# A minibinder against the tryptophan-edged face of a CENP-V/GFA protein

A tryptophan in the target's C-terminal loop, with an aspartate beside it, marks one edge of this site. The target is a CENP-V/GFA domain-containing protein from Pseudomonadota, and the sequence may be just one domain of it. The binder is a 73-residue miniprotein. All structures here are computed, and the outcomes are predictions drawn from their interfaces rather than measurements.

Target sequence: MTRTHSASCLCGTVTVTLRGEPAARANCHCATCRDFYGTPVLSATAWPPEQVHVEGASATFPHPAKSMSRTYCASCGEIVFGTNRLGMRVVPNSLAARAHGGQLPGDLQPTMHLFYRHRVIDVVDALPKFLDGWDGPTLDDAS

Starting binder: VSEKELEKFSEEQLELMLKLAKAVMFGDDEVDPDAILNSNPKMSKKQKKLARRILKKHAHPFIKIMRRRRRAQ

Predicted starting complex, target first:
């Protein structure tokens, strides 16, 4: 069964449609995500580009120093996804939450924290907190 | 990416490639791919080139194949 999520930017000009399941669901604490997306923690899903459909007037800003970009609504400026160096579309969870009345759908909920070593805020939850990359050492391994 | 291309790597090398794919999935550059690919088990220069191509252009199919292989075990 193929799931589909559809979400729009704040002003409604850009719509993103996500098919199937994401390749990853995470809260990323790395400095690059923090700086490039303008948030202390990037809560997002990562998608193969063939699973992402974009409609409406958007624009893309390449990172000045890194192999990544962010795509935003040309009208209201909201980032609708970034593209990382693996070519994955990284979709902020704010879009899906807005489309669902402020509740993030269960199949998009983060399953982990990544790059927790670089966190600027502590998050208290039951999710594994990988200090660096996925499936690496966690904050709680020695406990 | 194909099963034939993956046959050019040992199981231990494939797990290293999977670790790298997972480490960079969210597109940050906090991870040094060369540090990972140059760790144990060592890869030849030709294997490293192929590994980088697979991870840069075919990471999603590679992860799907590895998930399928692990379920079959």

The tryptophan is W134. Binder K22, in helix 2, lies against it and forms a salt bridge with target D135. The loop after helix 2 sets M25 and F26 on a mostly nonpolar patch of strands that includes target A26, A46, M88, V90 and L114. Binder V24 rests on target R85 and L86, binder D29 reaches target T32 and K66, and H60 in helix 4 lies on target A23 and P48.

Each variant is built on the best design so far, which I call the reference. Replacements always refer to the binder.

## The loop on the target's strands

Predicted binding by the M25→L/F26→L/D29→Q variant trails that of the reference. The complex cannot be modelled with confidence, so there are no new contacts to read. In the reference, M25 lies on target A46 and M88, F26 spreads across the strands, and D29 pairs with target K66. The replacements reshape both hydrophobic side chains and remove that charge, and we cannot tell which matters most.

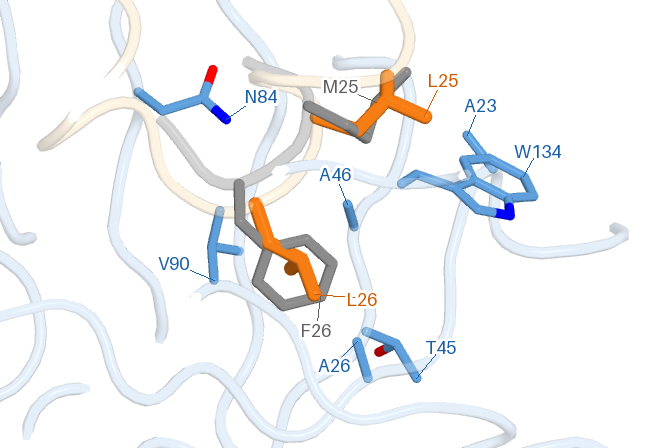
F26→L and M25→L near target A26, A46, N84 and V90, with old side chains in gray, new ones in orange and target residues in blue. These views use one predicted model apiece and draw its polar contacts as dashes; a bond that most other predictions lack is treated as absent in the text.

The F26→Y variant is predicted to be destabilizing for binding. It too has no reliable placement on the target. The phenylalanine ring sits among target A24, A26, C28, A44, T45, A46, V90 and L114, and tyrosine adds only a hydroxyl. I would infer that this largely nonpolar surface offers the hydroxyl too little room or no hydrogen-bond partner.

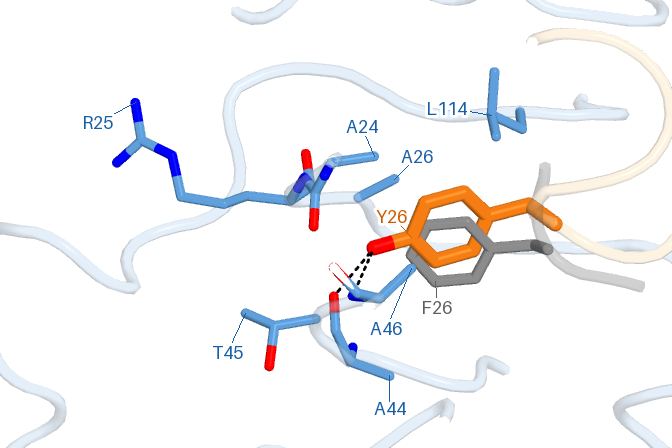
F26→Y beside target A24, A26, A44, A46 and L114.

With F26→H, predicted binding goes down. Again the arrangement of the complex is uncertain. Histidine is smaller than phenylalanine, so excess bulk is an unlikely cause. What it shares with tyrosine is polarity, which suggests that this patch is a costly place to bury a polar group.

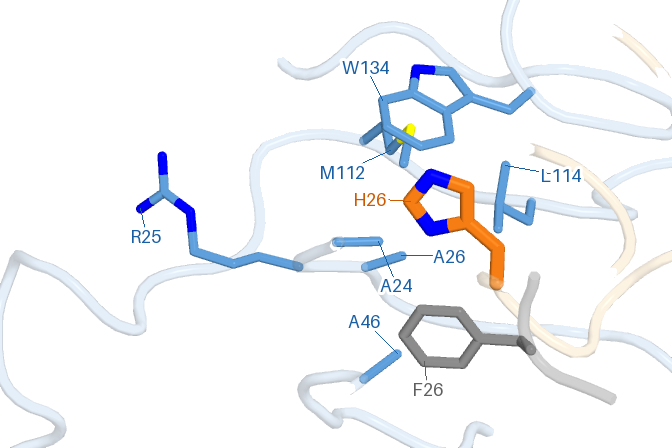
F26→H, with the variant laid onto the earlier design's pose, near target A24, A26, A46 and L114.

## The helices flanking the loop

A23→D leaves the binder's predicted hold on the target far tighter, and this variant becomes the reference. The alanine, in helix 2, only grazes target F115, and the aspartate is just as lightly engaged, though it also nears G133 and W134. Elsewhere, binder M25 gains packing on target L86, F26 on target R25, and H60 on target M88. Binder K22 stops packing on D135, and binder V31 loses its backbone hydrogen bond to R85. The aspartate's own contacts do not explain so large a gain, which may come from a reseating of the binder.

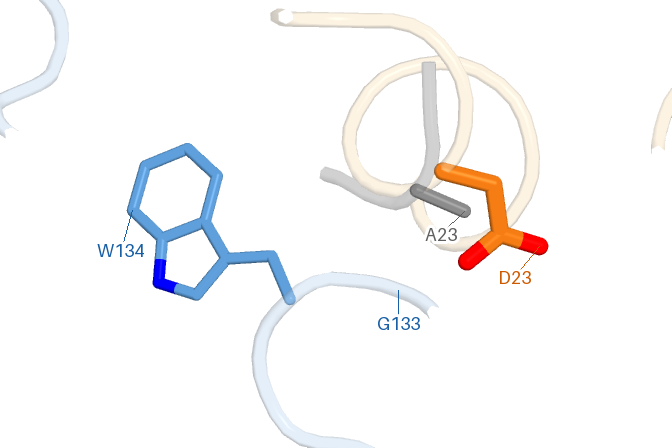
A23→D next to target G133 and W134.

Predicted binding by the K56→L variant falls far behind that of the reference. The lysine, in helix 4, brushes target R85, L86 and G87, while the leucine brushes only L86. The recently gained contacts of binder M25 with L86 and binder H60 with M88 both disappear. Perhaps a long, charged side chain here helps position helix 4 in a way that a branched hydrophobe cannot.

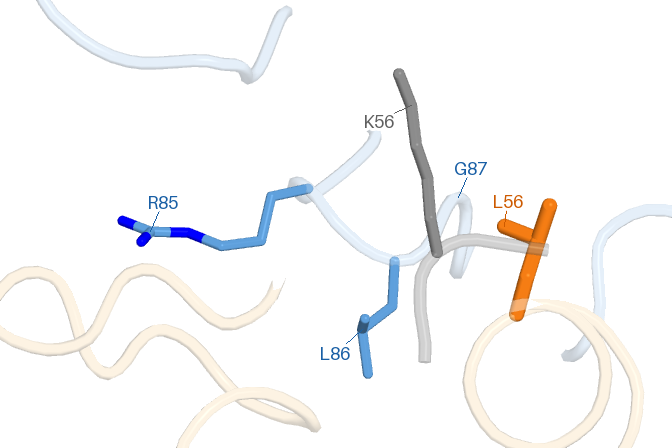
K56→L beside target R85, L86 and G87.

The computed verdict on H60→K is that it strongly destabilizes binding. The lysine keeps the histidine's packing on target A23 and P48, loses M88, and adds hydrogen bonds to Q51 and the backbone of E21. Other contacts shift too: binder I63 gains W134, for instance, but V24 comes off R85, and M25 and A59 come off L86. The new hydrogen bonds apparently fail to repay the packing lost around target R85 to M88.

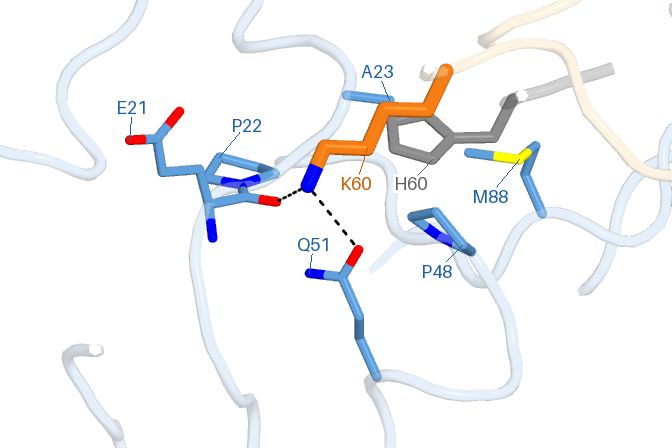
H60→K among target E21, A23, P48, Q51 and M88.

## The loop and the W134 edge

Under V24→H/F26→V/D29→G, predicted binding goes up, and all three replacements are carried forward. H24 keeps the valine's packing on target L86, gives up R85, and makes a backbone hydrogen bond to N84. V26 covers much less than the phenylalanine did, resting on target A26 and L114. G29 only skims F115, giving up the aspartate's bonds to target T32 and K66, but binder D28 now hydrogen-bonds to T32.

Binder M25 also reaches W134 and K22 regains its packing on D135, while H60 loses M88. The loop seems to settle differently, perhaps helped by glycine's flexibility, though no single replacement can take the credit. In this setting, position 26 can do without an aromatic ring.

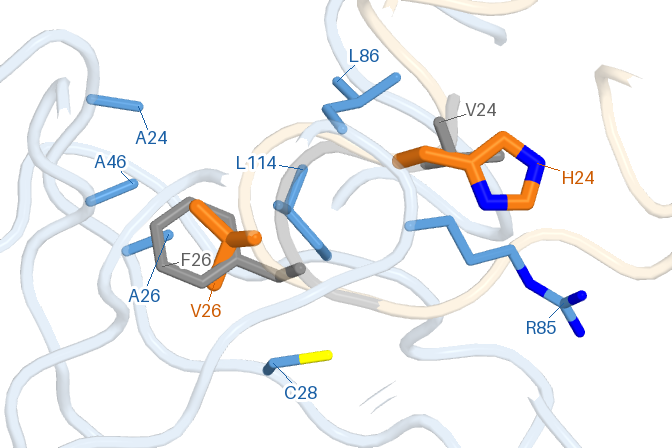
F26→V and V24→H with target A26, A46, R85, L86 and L114.

R67→E tightens the predicted hold on the target and joins the reference. The arginine, in helix 4, packs on target W134 and forms a salt bridge with D135. The glutamate does neither, and it puts a negative charge close to that aspartate. These contacts would suggest the opposite outcome, so the gain is unexplained.

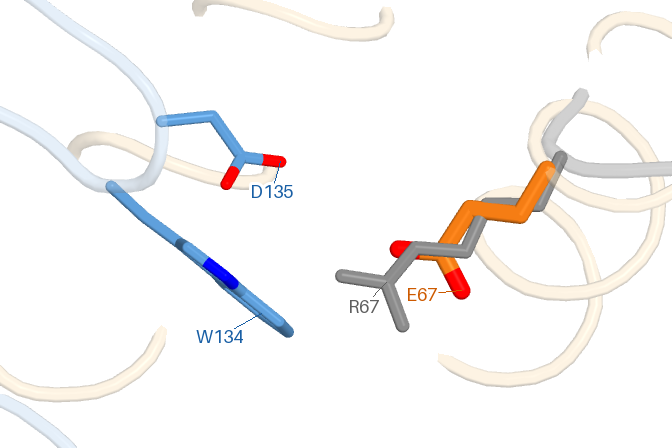
R67→E near target W134 and D135.

Binding by the G27→K/D28→S/I63→K variant is expected to lag far behind that of the reference. No dependable model of the complex emerges. G27 lies close to target C28, C30, C33 and F115, where a lysine may not fit. D28 hydrogen-bonds to target T32 and forms salt bridges with K66 and R85, which serine cannot do, and I63 gives W134 a nonpolar partner. Any of the three replacements could be responsible.

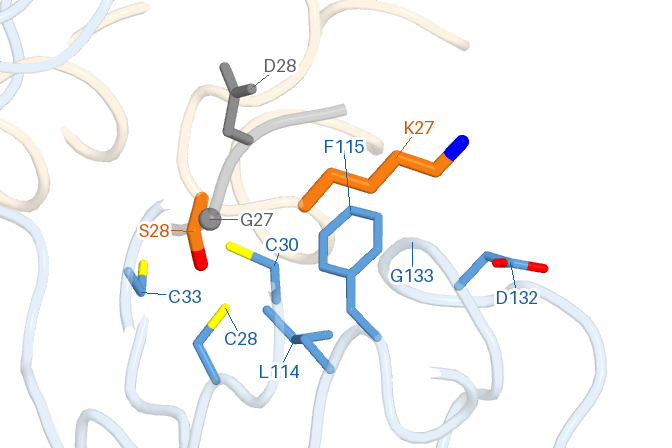
D28→S and G27→K, with the variant laid onto the earlier design's pose, near target C28, C30, C33 and F115.

## Around target R85 and L86

The A21→G/P33→E/A59→I variant is modelled as strongly destabilizing for binding. G21 brushes target L86 as the alanine did. E33 keeps the proline's packing on R85 and adds a salt bridge, and I59 packs on L86 and M88 where alanine hardly reached L86. Despite these and other additions, binder M25 loses target A23 and binder V26 loses target A26. The bulkier residue at 59 may lift the loop off the strands, or glycine may loosen helix 2, but the variant does not separate these possibilities.

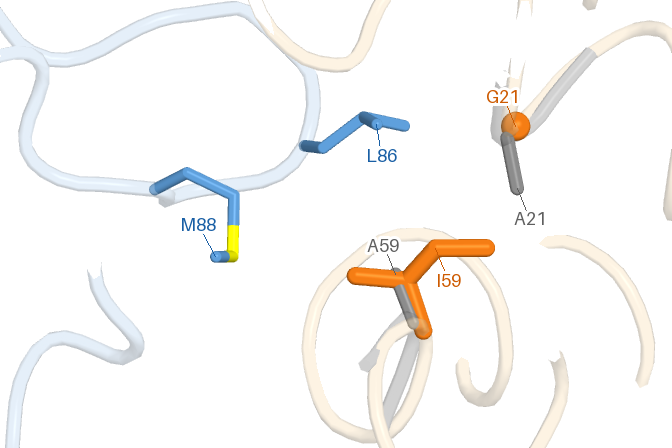
A59→I and A21→G beside target L86 and M88.

When the replacement is L55→N, predicted binding drops. Both side chains make only glancing contact with target L86, so the interface offers little explanation. Asparagine is more polar than leucine and less favorable in a helix, and the cost may lie within helix 4 itself.

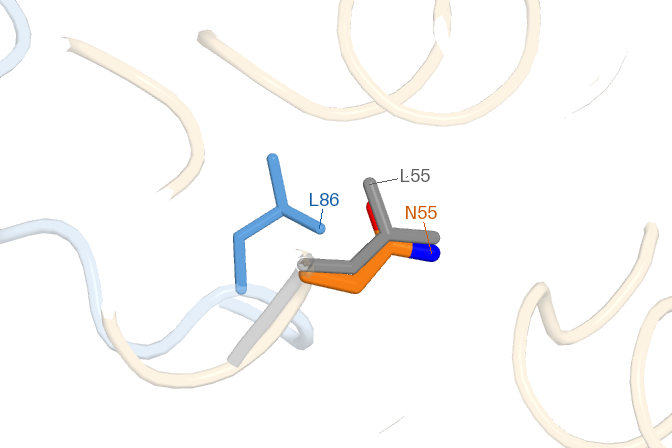
L55→N near target L86.

D32→E leaves the modelled hold looser than in the reference. Both acids form a salt bridge with target R85, and the variant even adds packing of binder H24 on R85 and binder D28 on K66. The contacts do not account for the loss. Possibly the longer side chain is harder to accommodate in this loop.

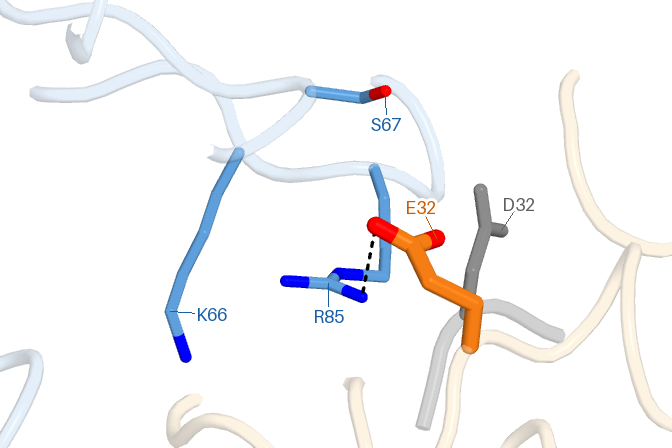
D32→E with target K66, S67 and R85.

Predicted binding by the E30→R/D32→A/K56→R variant resembles that of the reference, which is retained. Position 30 has no lasting target contact with either residue. A32 trades the salt bridge with target R85 for packing against it, and R56 brushes R85 and L86 as the lysine did, along with G87. The bridge from position 32 therefore looks dispensable, at least in this combination. Arginine also keeps the length and charge at 56 that leucine lacked.

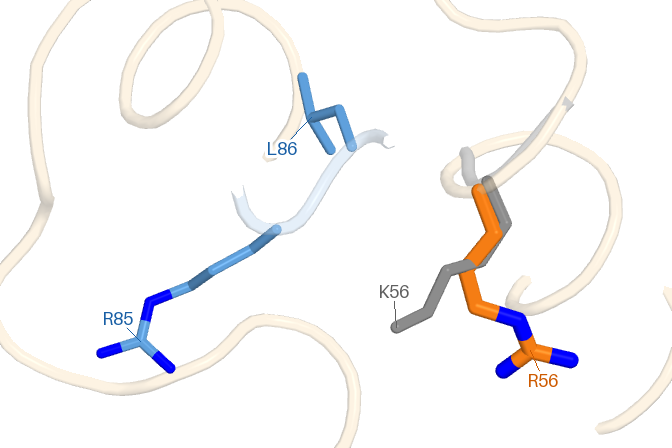
K56→R beside target R85 and L86.

For P33→S/K56→P/I63→S, the prediction is a large destabilization of binding. S33 retains only a light touch on target R85, where proline packed, and S63 lets go of W134. P56 stays near R85 and L86, but a proline within helix 4 is likely to distort it. Although some contacts form around target R85, K66 and A31, binder M25 loses target A23 and A46, and V26 loses target A26. The combination appears to unseat the hydrophobic center.

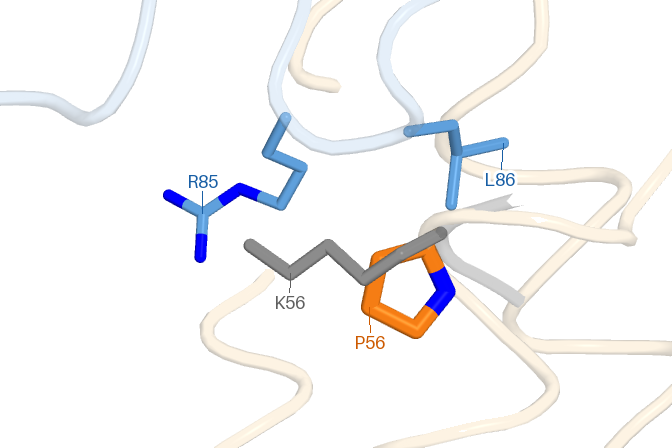
K56→P beside target R85 and L86.

## The helices and the loop's side chains

With E7→S, predicted binding stays put, and the replacement is not kept. Neither residue makes a steady contact with the target, so this helix 1 position seems to matter little to the interface.

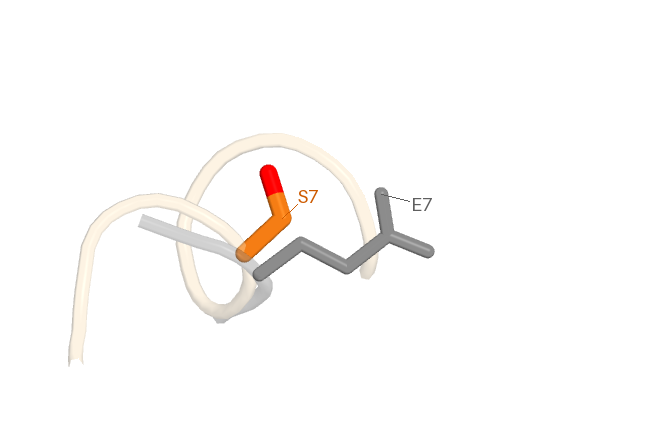
E7→S, with no target residue close enough to be drawn.

A59→L loosens the predicted hold on the target. Alanine only skims target L86, while leucine packs on L86 and M88. Binder P33 shifts from R85 to L86, and binder K22 gains a backbone hydrogen bond with W134. Isoleucine at 59 was also part of a losing variant, so I suspect that a larger side chain here pushes the binder out of its preferred seating.

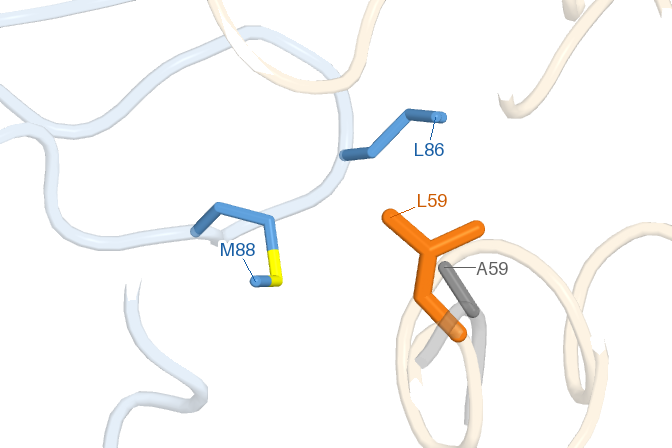
A59→L against target L86 and M88.

Computed binding by the D28→W variant falls short of that of the reference. Tryptophan spreads over target T32, K66, S67, M68 and R85, but it gives up the hydrogen bond to T32 and the salt bridges to K66 and R85. Binder H24 gains packing on R85 and binder K64 pairs with target E21, while V26 comes off target A26. A carboxylate probably suits this basic spot better than a broad ring does.

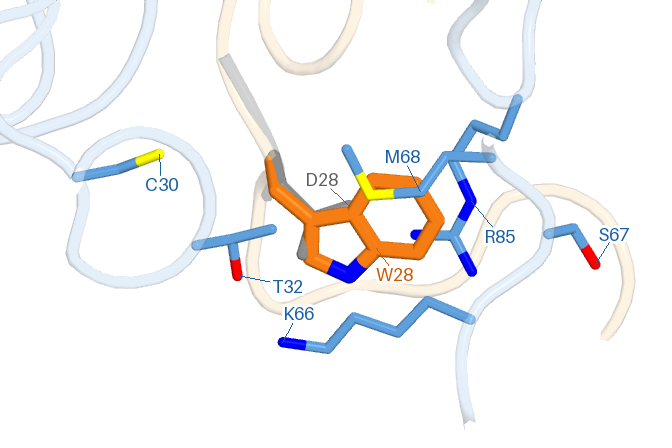
D28→W among target T32, K66, S67, M68 and R85.

The M25→R/V26→A/L55→Y variant is predicted to destabilize binding severely. Its position on the target is left unresolved. Arginine brings a charge to where M25 lies on target A23, A46, M88 and W134. Alanine trims the side chain resting on target A26 and L114, and tyrosine adds bulk near L86. Disruption of the hydrophobic pair is a plausible cause, though the replacements cannot be judged individually.

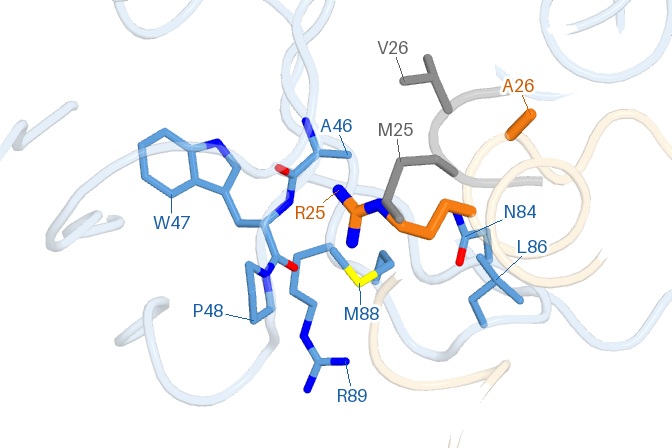
M25→R and V26→A, with the variant laid onto the earlier design's pose, near target A46, N84, L86 and M88.

With E30→K/P33→M/E67→Q, binding is expected to go down. K30 grazes target A31, where the glutamate had no steady partner, and M33 extends the proline's packing on R85 to L86. Q67 removes the like charge near D135 and lightly touches W134. More packing forms around R85 and L86, but binder V26 loses target A26 and binder D32 loses its salt bridge to R85. Relieving the apparent repulsion at 67 is not enough to make this combination an improvement.

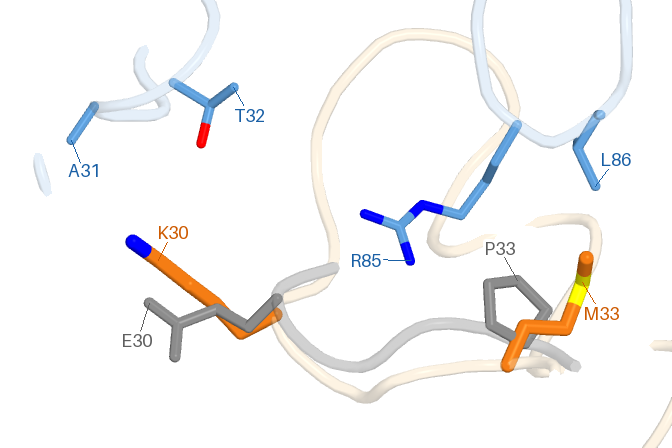
P33→M and E30→K near target A31, T32, R85 and L86.

## The whole interface

The best design overall carries A23→D/V24→H/F26→V/D29→G/R67→E. It is predicted to bind far better than the starting design, and its interface is modelled with confidence.

Final binder: VSEKELEKFSEEQLELMLKLAKDHMVGDGEVDPDAILNSNPKMSKKQKKLARRILKKHAHPFIKIMERRRRAQ

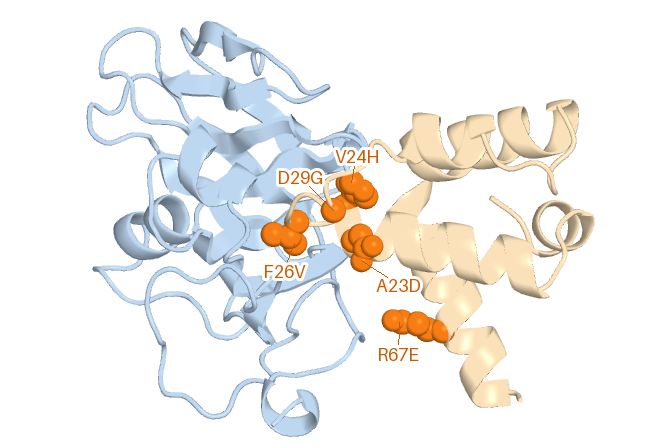
The whole final complex, with the target in pale blue, the binder in pale orange and the side chains that differ from the start as orange spheres.

The predictions favor a nonpolar pair at the center: binder M25 against target A23, A46, M88 and W134, and V26 against target A26 and L114. Backbone hydrogen bonds from binder H24 and M25 to target N84 accompany this packing. Polar rings at 26 fare poorly, and several losing variants pull V26 away from target A26.

Around that center, the models favor an aspartate at 28 facing target T32, K66 and R85, in a loop with glycines at 27 and 29, although neither glycine was tested alone. Binder D32 and P33 meet R85, K22 and I63 lie against W134, and K22 also pairs with D135. Aspartate at 23 and glutamate at 67 each improve predicted binding, for reasons their own contacts do not reveal.

In helix 4, the predictions prefer leucine at 55, a long basic side chain at 56, a small one at 59, and histidine at 60 against target A23 and P48. They argue against adding bulk at 28 or 59, lengthening the acid at 32, or putting lysine at 60, even though each of those changes creates new contacts.